# Mutating a nanobody against a bacterial polymerase beta nucleotidyltransferase domain-containing protein

Target sequence: MNNQVRDRRREKFLNILQVNGVGLAYFLGSQKELGPARLRGETVEGKPDSDLDLGVVLLEHPLDYWEGQKLRQRLEEALAPLFAPLRLHLLLLEEENAHVQYAAIRGLQAYAVNEDFARRYRRRVLTLYGDWHSWWP

Starting nanobody, numbered sequentially along the chain: QVQLQESGGGLVQPGGSLRLSCAASGFTIRNAVMRWYRQAPGEEREFVAFIIPRTGYTNYADSVKGRFTISRDNGKNTLYLQMNSLKPEDTAVYFCVAFFEDLEESWGQGTQVTVSS

Structure prediction before any mutation:
């Protein structure tokens, strides 16, 4: 954190998510703790071969796969400067398998448009994860 | 140049209705979060409602839930606030506000709403 007047990094993060219709976001993976640290303005160790994973749930998930990928890319490009020197990897969670979605809800919640949305998503993931385990012991 | 122009304010009796409009120019509202704020004399500005124009998602202050409806028309680049069951405590100047990804804010000049017997 080096802005002596005001740290606006977290505010930019939230605004980018809101404008683009994100309903929920989690930091996940082995470097998940570095996400909140960067948003607080803290200097973090950059490892050139390591990603910071950010999983998002959209308020309205596109039916068209390609539209989803364009939004994923736009979000990643818009958010990436906030997390430098870490390399940001953005995931549309609803396009990921049950293991990834489960890892996300066990990660660090970075944003929710409202807590009811977050709670409904969490319940859906727990059901999905339970069904996966019943099919694949 | 970004501009927001509110209209539709006026004097109304308690229990009445008004519809506020906000015409946006210099940007497309899909690239912002659009909000209504209000300010009564001697009070701080108070959040009323927001809409995310890209998705139509809305949120309201508790004091206006069930009585006010925020909406937008992306094609007309316009934000609306339908105000029903108006009370004297709704009397205020109402501001249309655009919040952008880069933390810029654009405020309209405001429109007066007066609810009086």
């Amino acid at each position: 954190m080096n802005n002596q007047v005001r740290d606006r990094r977290r505010e930019k993060f939230l605004n980018i998510l809101q404008v683009n219709g994100v309903g929920l976001a989690y930091f996940l993976g082995s470097q998940k703790e570095l996400g909140p640290a960067r948003l607080r303005g803290e200097t973090v160790e950059g490892k050139p071969d390591s990603d910071l994973d950010l999983g998002v749930v959209l308020l309205e998930h596109p039916l068209d796969y390609w539209e989803g990928q364009k939004l994923r890319q736009r979000l990643e490009e818009a958010l990436a400067p906030l997390f430098a020197p870490l390399r940001l990897h953005l995931l549309l969670l609803e396009e990921e398998n049950a293991h990834v979605q489960y890892a996300a809800i066990r990660g660090l919640q970075a944003y929710a448009v409202n807590e009811d949305f977050a709670r409904r998503y969490r319940r859906r993931v727990l059901t999905l994860y339970g069904d996966w385990h019943s099919w694949w012991p | 140049q970004v501009q927001l122009q509110e209209s539709g304010g006026g004097l109304v009796q308690p229990g009445g209705s008004l519809r506020l409009s906000c015409a946006a120019s210099g940007f497309t509202i899909r690239n912002a979060v659009m909000r209504w704020y209000r300010q009564a004399p001697g009070e701080e500005r108070e959040f009323v409602a927001f809409i995310i124009p890209r998705t139509g998602y809305t949120n309201y202050a508790d004091s206006v839930k069930g009585r006010f409806t925020i909406s937008r028309d992306n094609g007309k680049n316009t934000l609306y606030l339908q105000m029903n069951s108006l009370k004297p405590e709704d009397t205020a100047v109402y501001f249309c506000v655009a919040f952008f990804e880069d933390l810029e804010e654009s405020w309209g000049q405001g429109t007066q709403v007066t609810v009086s017997s």

All structures and binding effects described here were predicted by computer, and none was measured in the laboratory.

## Round 1: R54K, F99I and F100S

Together, R54K, F99I and F100S were predicted to strengthen binding. In the binder's CDR2, Arg54 had touched target Asn20 but lay near the similarly charged Arg74; Lys54 made no lasting contact, perhaps easing repulsion. In CDR3, Ile99 settled against target Asn15 and Val19, where Phe99 had only grazed Val19. Ser100 lost Phe100's backbone hydrogen bond to Asn15.

The nanobody also shifted. Its Arg35 gained a hydrogen bond to target Asn15 and its Phe50 reached Val113, while its Glu101 left Ile16 and Val19. No single mutation could be credited, and all three were carried forward.

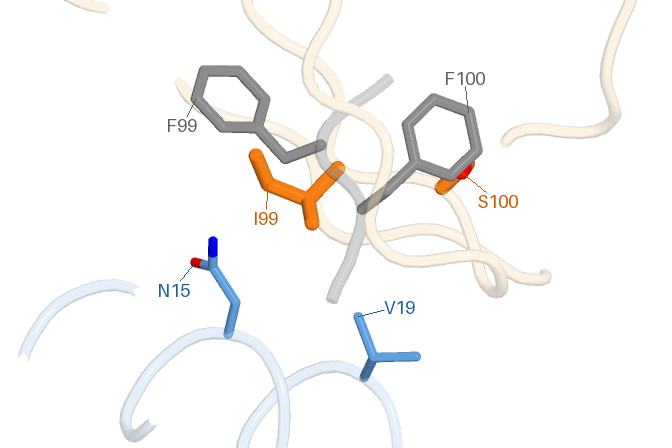
F99I and F100S beside target Asn15 and Val19, with old side chains gray, new ones orange and target residues blue. In every panel, a dashed line is a polar contact in that particular model; the description keeps to bonds found in a majority of the models.

## Round 2: V33S, R35H and E105Y

V33S, R35H and E105Y were expected to hurt greatly, and the variant could not be placed reliably on the target. In CDR1, Val33 had rested against target Gln18 and Val19, and Arg35 had hydrogen-bonded to Asn15 and Gln18. Serine offers less nonpolar surface and histidine less reach, which may have outweighed removing CDR3's Glu105 from beside the like-charged target Glu11.

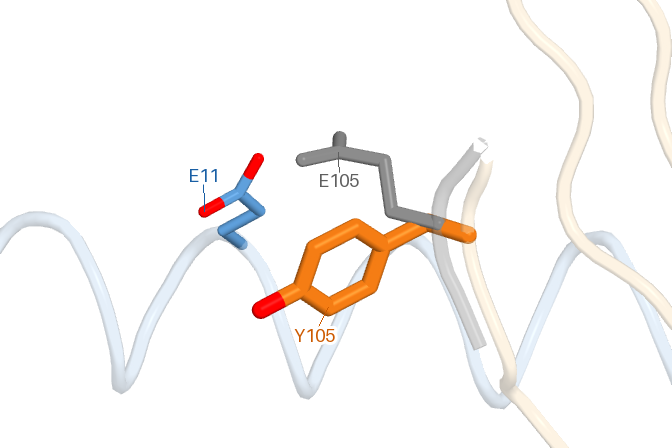
E105Y near target Glu11, with the variant laid onto the earlier design's pose.

## Round 3: I52F, T58N and N59F

The CDR2 mutations I52F, T58N and N59F gave what was expected to be a much weaker binder, with no dependable bound structure. Ile52 had brushed target Gln18, Leu59 and Val113, and Thr58's backbone had bonded to Asn114. The binder's Asn59 had hydrogen-bonded to the backbone of target Val113, which a phenylalanine side chain cannot do. The added rings may also have caused crowding.

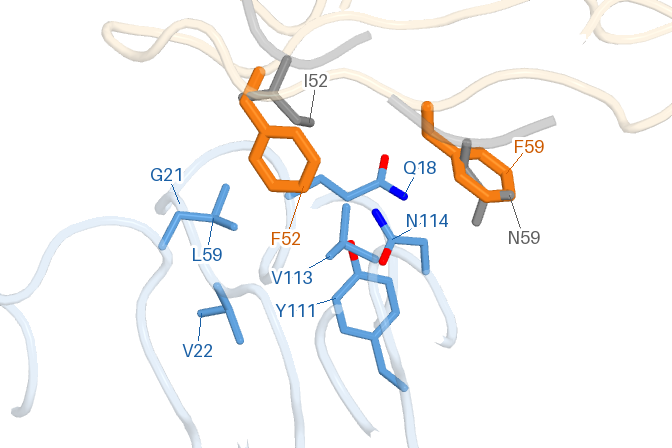
I52F and N59F among target residues including Gln18, Leu59, Val113 and Asn114.

## Round 4: I99Y, S100D and L103H

With I99Y, S100D and L103H in CDR3, the nanobody was predicted to bind far more weakly. Tyr99 and Asp100 kept their predecessors' contacts. The clearest difference was at position 103: leucine had lain against target Asn15, Ile16 and Val19, whereas the more polar histidine only skimmed Ile16, Val19 and Asn20. Poorer coverage of this helix was a plausible cause.

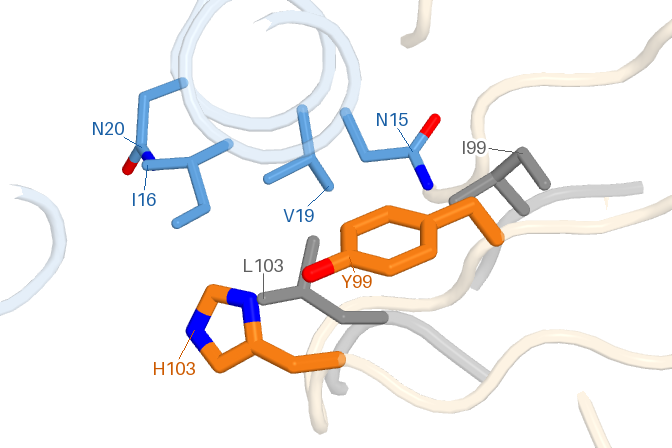
I99Y and L103H with target Asn15, Ile16, Val19 and Asn20.

## Round 5: F50I, T55P and L103I

The combination of F50I, T55P and L103I was computed to be highly unfavorable. The nanobody moved, and its Ile50 met target Gln18 instead of Val113. Pro55 kept threonine's contact with target Glu60 and added Leu59, but Ile103 lost leucine's hold on the helix. Isoleucine branches closer to the backbone, so equal greasiness need not mean equal fit.

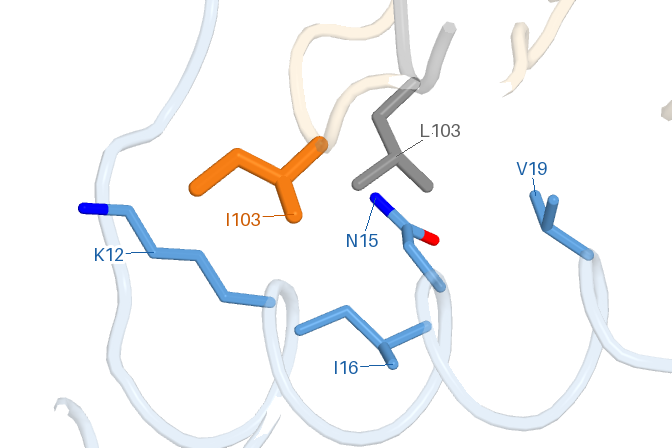
L103I near target Lys12, Asn15, Ile16 and Val19.

## Round 6: F50V, T55I and T58D

F50V, T55I and T58D were predicted to weaken binding severely, leaving the binding position uncertain. These CDR2 residues had contacted target Val113, Glu60 and Asn114, respectively. Valine may have been too short to replace the ring, though the three effects could not be separated.

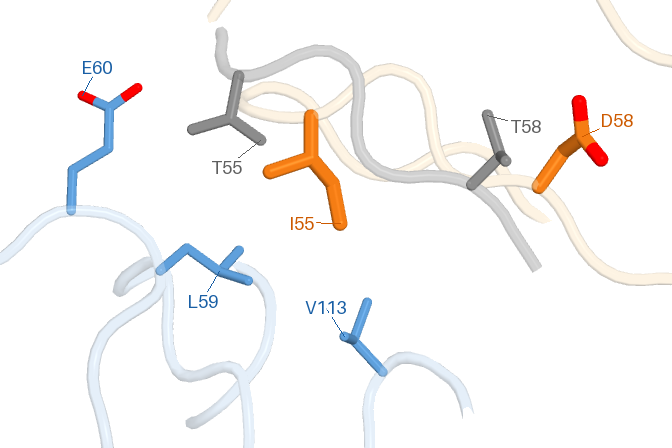
T55I and T58D near target Leu59, Glu60 and Val113.

## Round 7: Y57N, L103Y and E105Q

Y57N, L103Y and E105Q were expected to help. Tyr103 kept leucine's contacts with target Asn15, Ile16 and Val19 and extended to Lys12 and Ala78. It also hydrogen-bonded to Asn20 and, through its backbone, to Asn15. Tyrosine's broad ring and polar tip seemed well suited to this partly greasy, partly polar surface.

Neutral Gln105 hydrogen-bonded to target Glu11, replacing a like-charge pairing. In CDR2, Asn57 gave up target Phe117 but retained Leu59 and Val113. This variant became the best design so far.

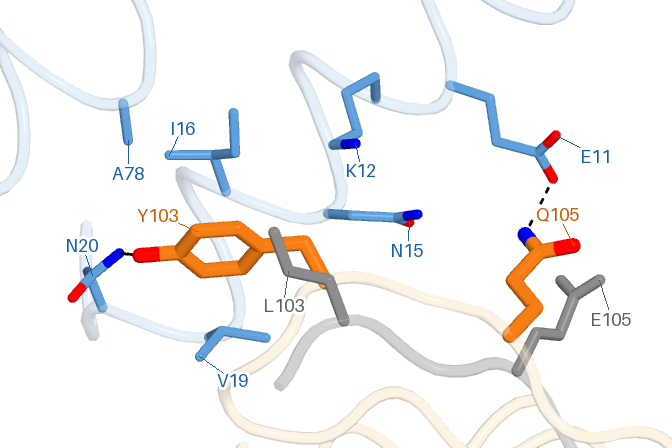
L103Y and E105Q with target residues including Glu11, Asn15, Ile16, Val19 and Asn20.

## Round 8: N57T, S100V and Y103E

A variant carrying N57T, S100V and Y103E was expected to be a weaker binder. Thr57 and Val100 touched the same target residues as before. Glu103 kept only the backbone bond to target Asn15 and contact with Ile16, suggesting that a flexible, charged side chain covered the helix less well than the ring.

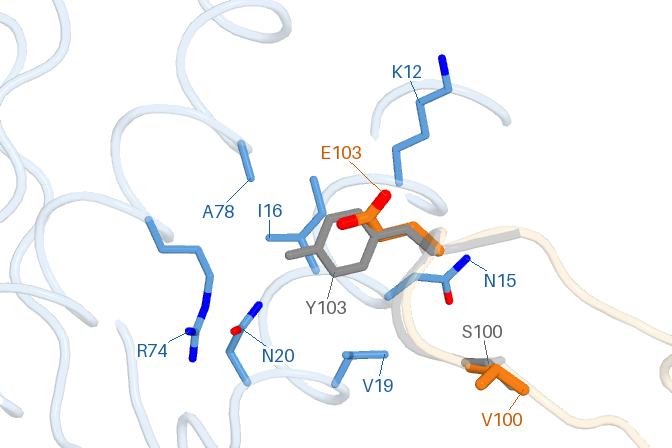
Y103E and S100V with target residues including Asn15, Ile16, Val19 and Asn20.

## Round 9: F50I

On its own, F50I was predicted to weaken binding sharply. Phe50 had by now spanned target Gln18 and Val113, whereas isoleucine merely grazed Gln18. The nanobody shifted, and its Ile52 and Asn57 also lost Val113. The ring therefore appeared to help seat the rest of CDR2.

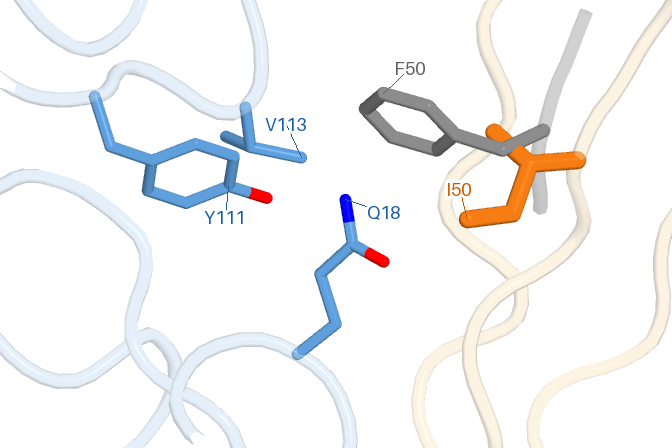
F50I beside target Gln18, Tyr111 and Val113.

## Round 10: T58I, I99V and Y103Q

T58I, I99V and Y103Q were computed to be unfavorable. Ile58 preserved the bond to target Asn114, consistent with its coming from the backbone, and Val99 still met Asn15 and Val19. Gln103 touched Asn15 and Ile16 but lacked tyrosine's wider reach and hydrogen bonds, the likeliest source of the decline.

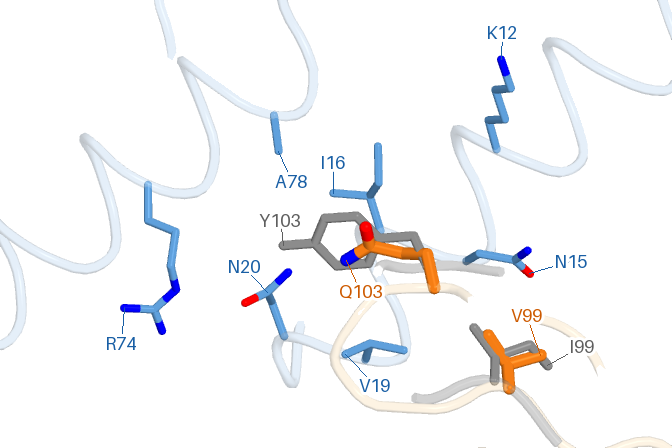
Y103Q and I99V with target residues including Asn15, Ile16, Val19 and Asn20.

## Round 11: F50P

F50P was expected to hurt. Proline made no persistent contact where the ring had met target Gln18 and Val113, and the binder's Ile52 and Asn57 slipped off target Leu59. Losing the ring again seemed costly, although the contacts did not clearly explain why proline fared less badly than isoleucine.

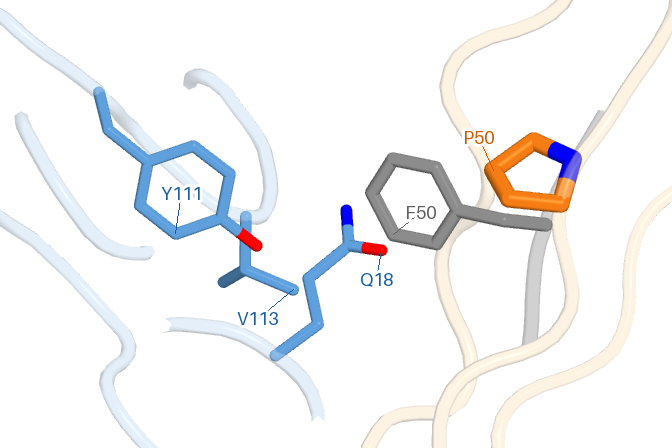
F50P near target Gln18, Tyr111 and Val113.

## Round 12: S100L

With S100L, the nanobody was predicted to bind more tightly. Serine and leucine both only brushed target Val19, so the contacts did not account for the gain. An effect on the shape of CDR3 was one possibility. Leu100 joined the best design so far.

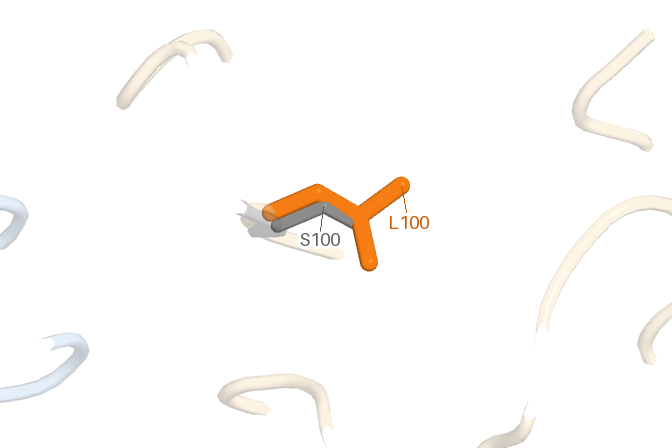
S100L, with no target residue close enough to be drawn.

## Round 13: R35Q, F50L and Y103W

R35Q, F50L and Y103W were computed to be strongly unfavorable, and no trustworthy complex emerged. Glutamine lacks the length and charge of Arg35, which had bonded to target Asn15 and Gln18. Leucine removed the ring spanning Gln18 and Val113, while tryptophan is bulkier than Tyr103 and has no hydroxyl. Any of these could have contributed.

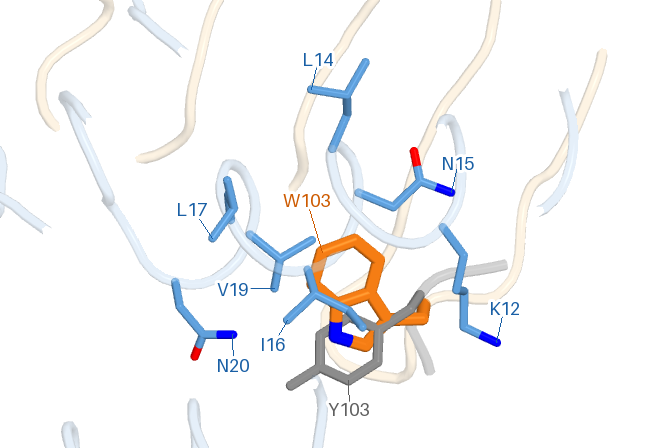
Y103W near target Lys12, Asn15, Ile16, Val19 and Asn20, with the variant laid onto the earlier design's pose.

## Round 14: F50L, L100P and E104D

F50L, L100P and E104D were predicted to make binding much weaker. Leu50 only skimmed target Gln18, and the binder's Asn57 and Asn59 no longer rested against Val113. Pro100 still grazed target Val19. In CDR3, Asp104 lost Glu104's salt bridge to target Lys12, probably because it carried the same charge on a shorter arm. The framework's Tyr37 also lost a hydrogen bond to target Glu11.

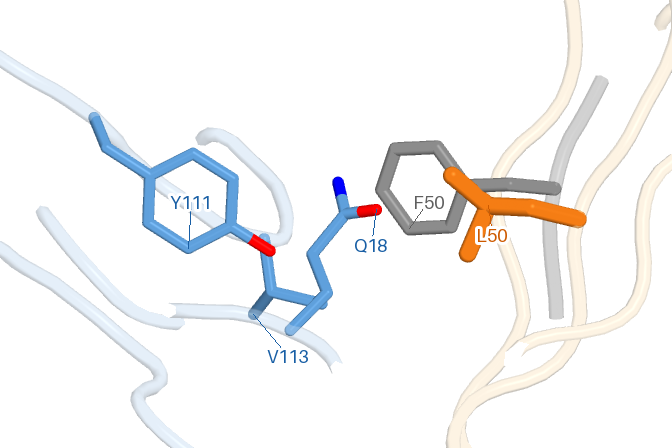
F50L beside target Gln18, Tyr111 and Val113.

## Round 15: Y103N

Y103N alone was expected to yield a far weaker binder. The small amide made only glancing contact with target Asn15, Ile16 and Val19. The bonds from binder Tyr37 to target Glu11 and from Glu104 to Lys12 also disappeared, suggesting that Tyr103 had helped position other residues.

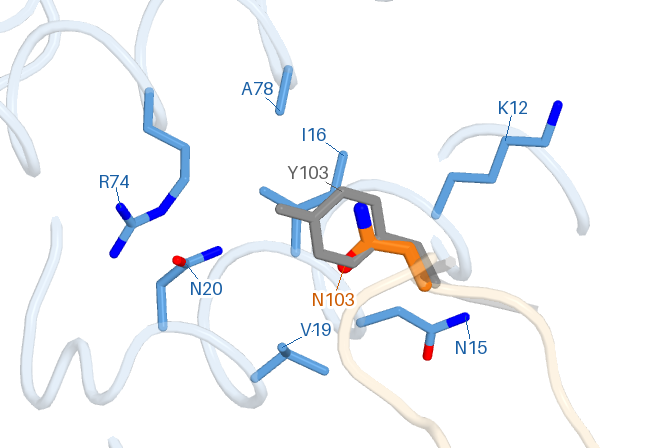
Y103N with target residues including Lys12, Asn15, Ile16 and Val19.

## Round 16: Y103G

Y103G was predicted to weaken binding greatly. Having no side chain, Gly103 merely brushed target Asn15. The same Tyr37 and Glu104 bonds broke, and the binder's Phe50 left target Gln18. Lost surface and a floppier loop may both have mattered.

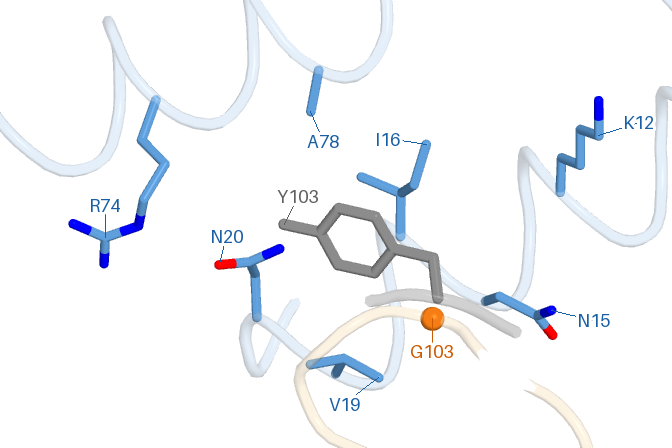
Y103G with target residues including Asn15, Ile16, Val19 and Asn20.

## Round 17: N57Y, Y103L and Q105E

N57Y, Y103L and Q105E, which restored the starting residues, were expected to hurt badly. Tyr57 regained target Phe117, but Leu103 covered only Asn15, Ile16 and Val19. Glu105 bonded to target Asn15 yet again faced the negative Glu11, and the binder's Tyr37 and Glu104 lost their bonds. This supported the Round 7 mutations as a group.

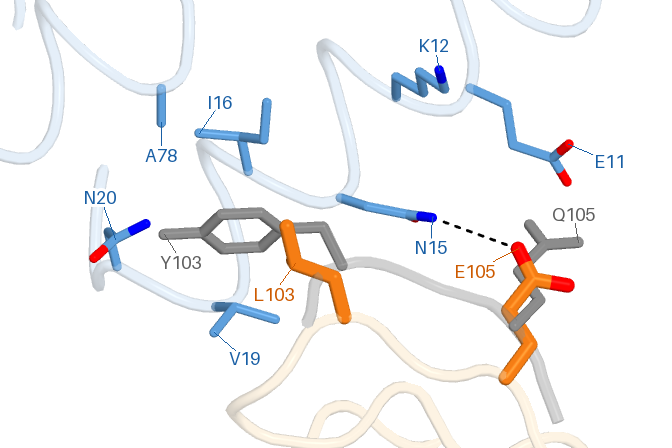
Y103L and Q105E with target residues including Glu11, Lys12, Asn15, Ile16 and Val19.

## The resulting design

The best design overall came from Round 12 and differed from the start by R54K, Y57N, F99I, F100L, L103Y and E105Q. It was predicted to bind far more tightly than the starting nanobody, with a confidently modelled interface.

Final sequence: QVQLQESGGGLVQPGGSLRLSCAASGFTIRNAVMRWYRQAPGEEREFVAFIIPKTGNTNYADSVKGRFTISRDNGKNTLYLQMNSLKPEDTAVYFCVAILEDYEQSWGQGTQVTVSS

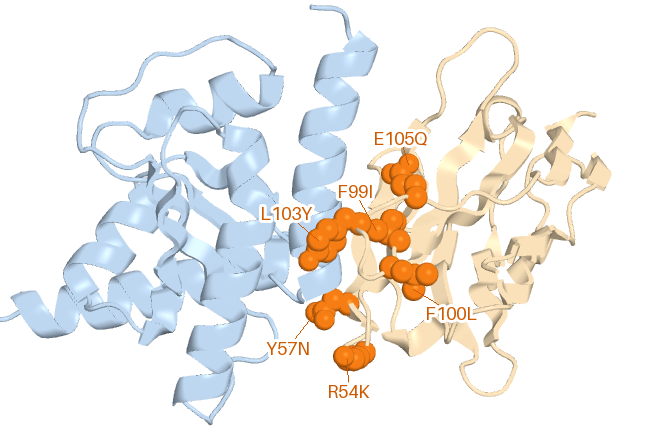
The final complex, with the target pale blue, the binder pale orange and side chains that differ from the start as orange spheres.

## What this target wants from a binder

The predictions favored a binder that covered the target helix from Glu11 to Val19 while holding the nearby Leu59, Val113 and Asn114. Single mutations gave the firmest evidence for two aromatic residues: Tyr103, lying along the helix and bonding to Asn20, and Phe50, spanning Gln18 and Val113. Every variant that replaced either fared worse. Leucine was also preferred to serine at binder position 100, for unclear reasons.

Evidence elsewhere came from combined mutations. The favored design placed the binder's nonpolar Val33 and Ile99 against target Val19, its long Arg35 by Asn15 and Gln18, and its Asn59 amide by the Val113 backbone. It paired binder Glu104 with target Lys12 and offered neutral Gln105 to Glu11.

Above all, the predictions argued against giving up the rings at positions 50 and 103. More tentatively, they discouraged shortening Arg35 or Glu104, adding bulk at 52 and 59, and placing a negative charge beside target Glu11.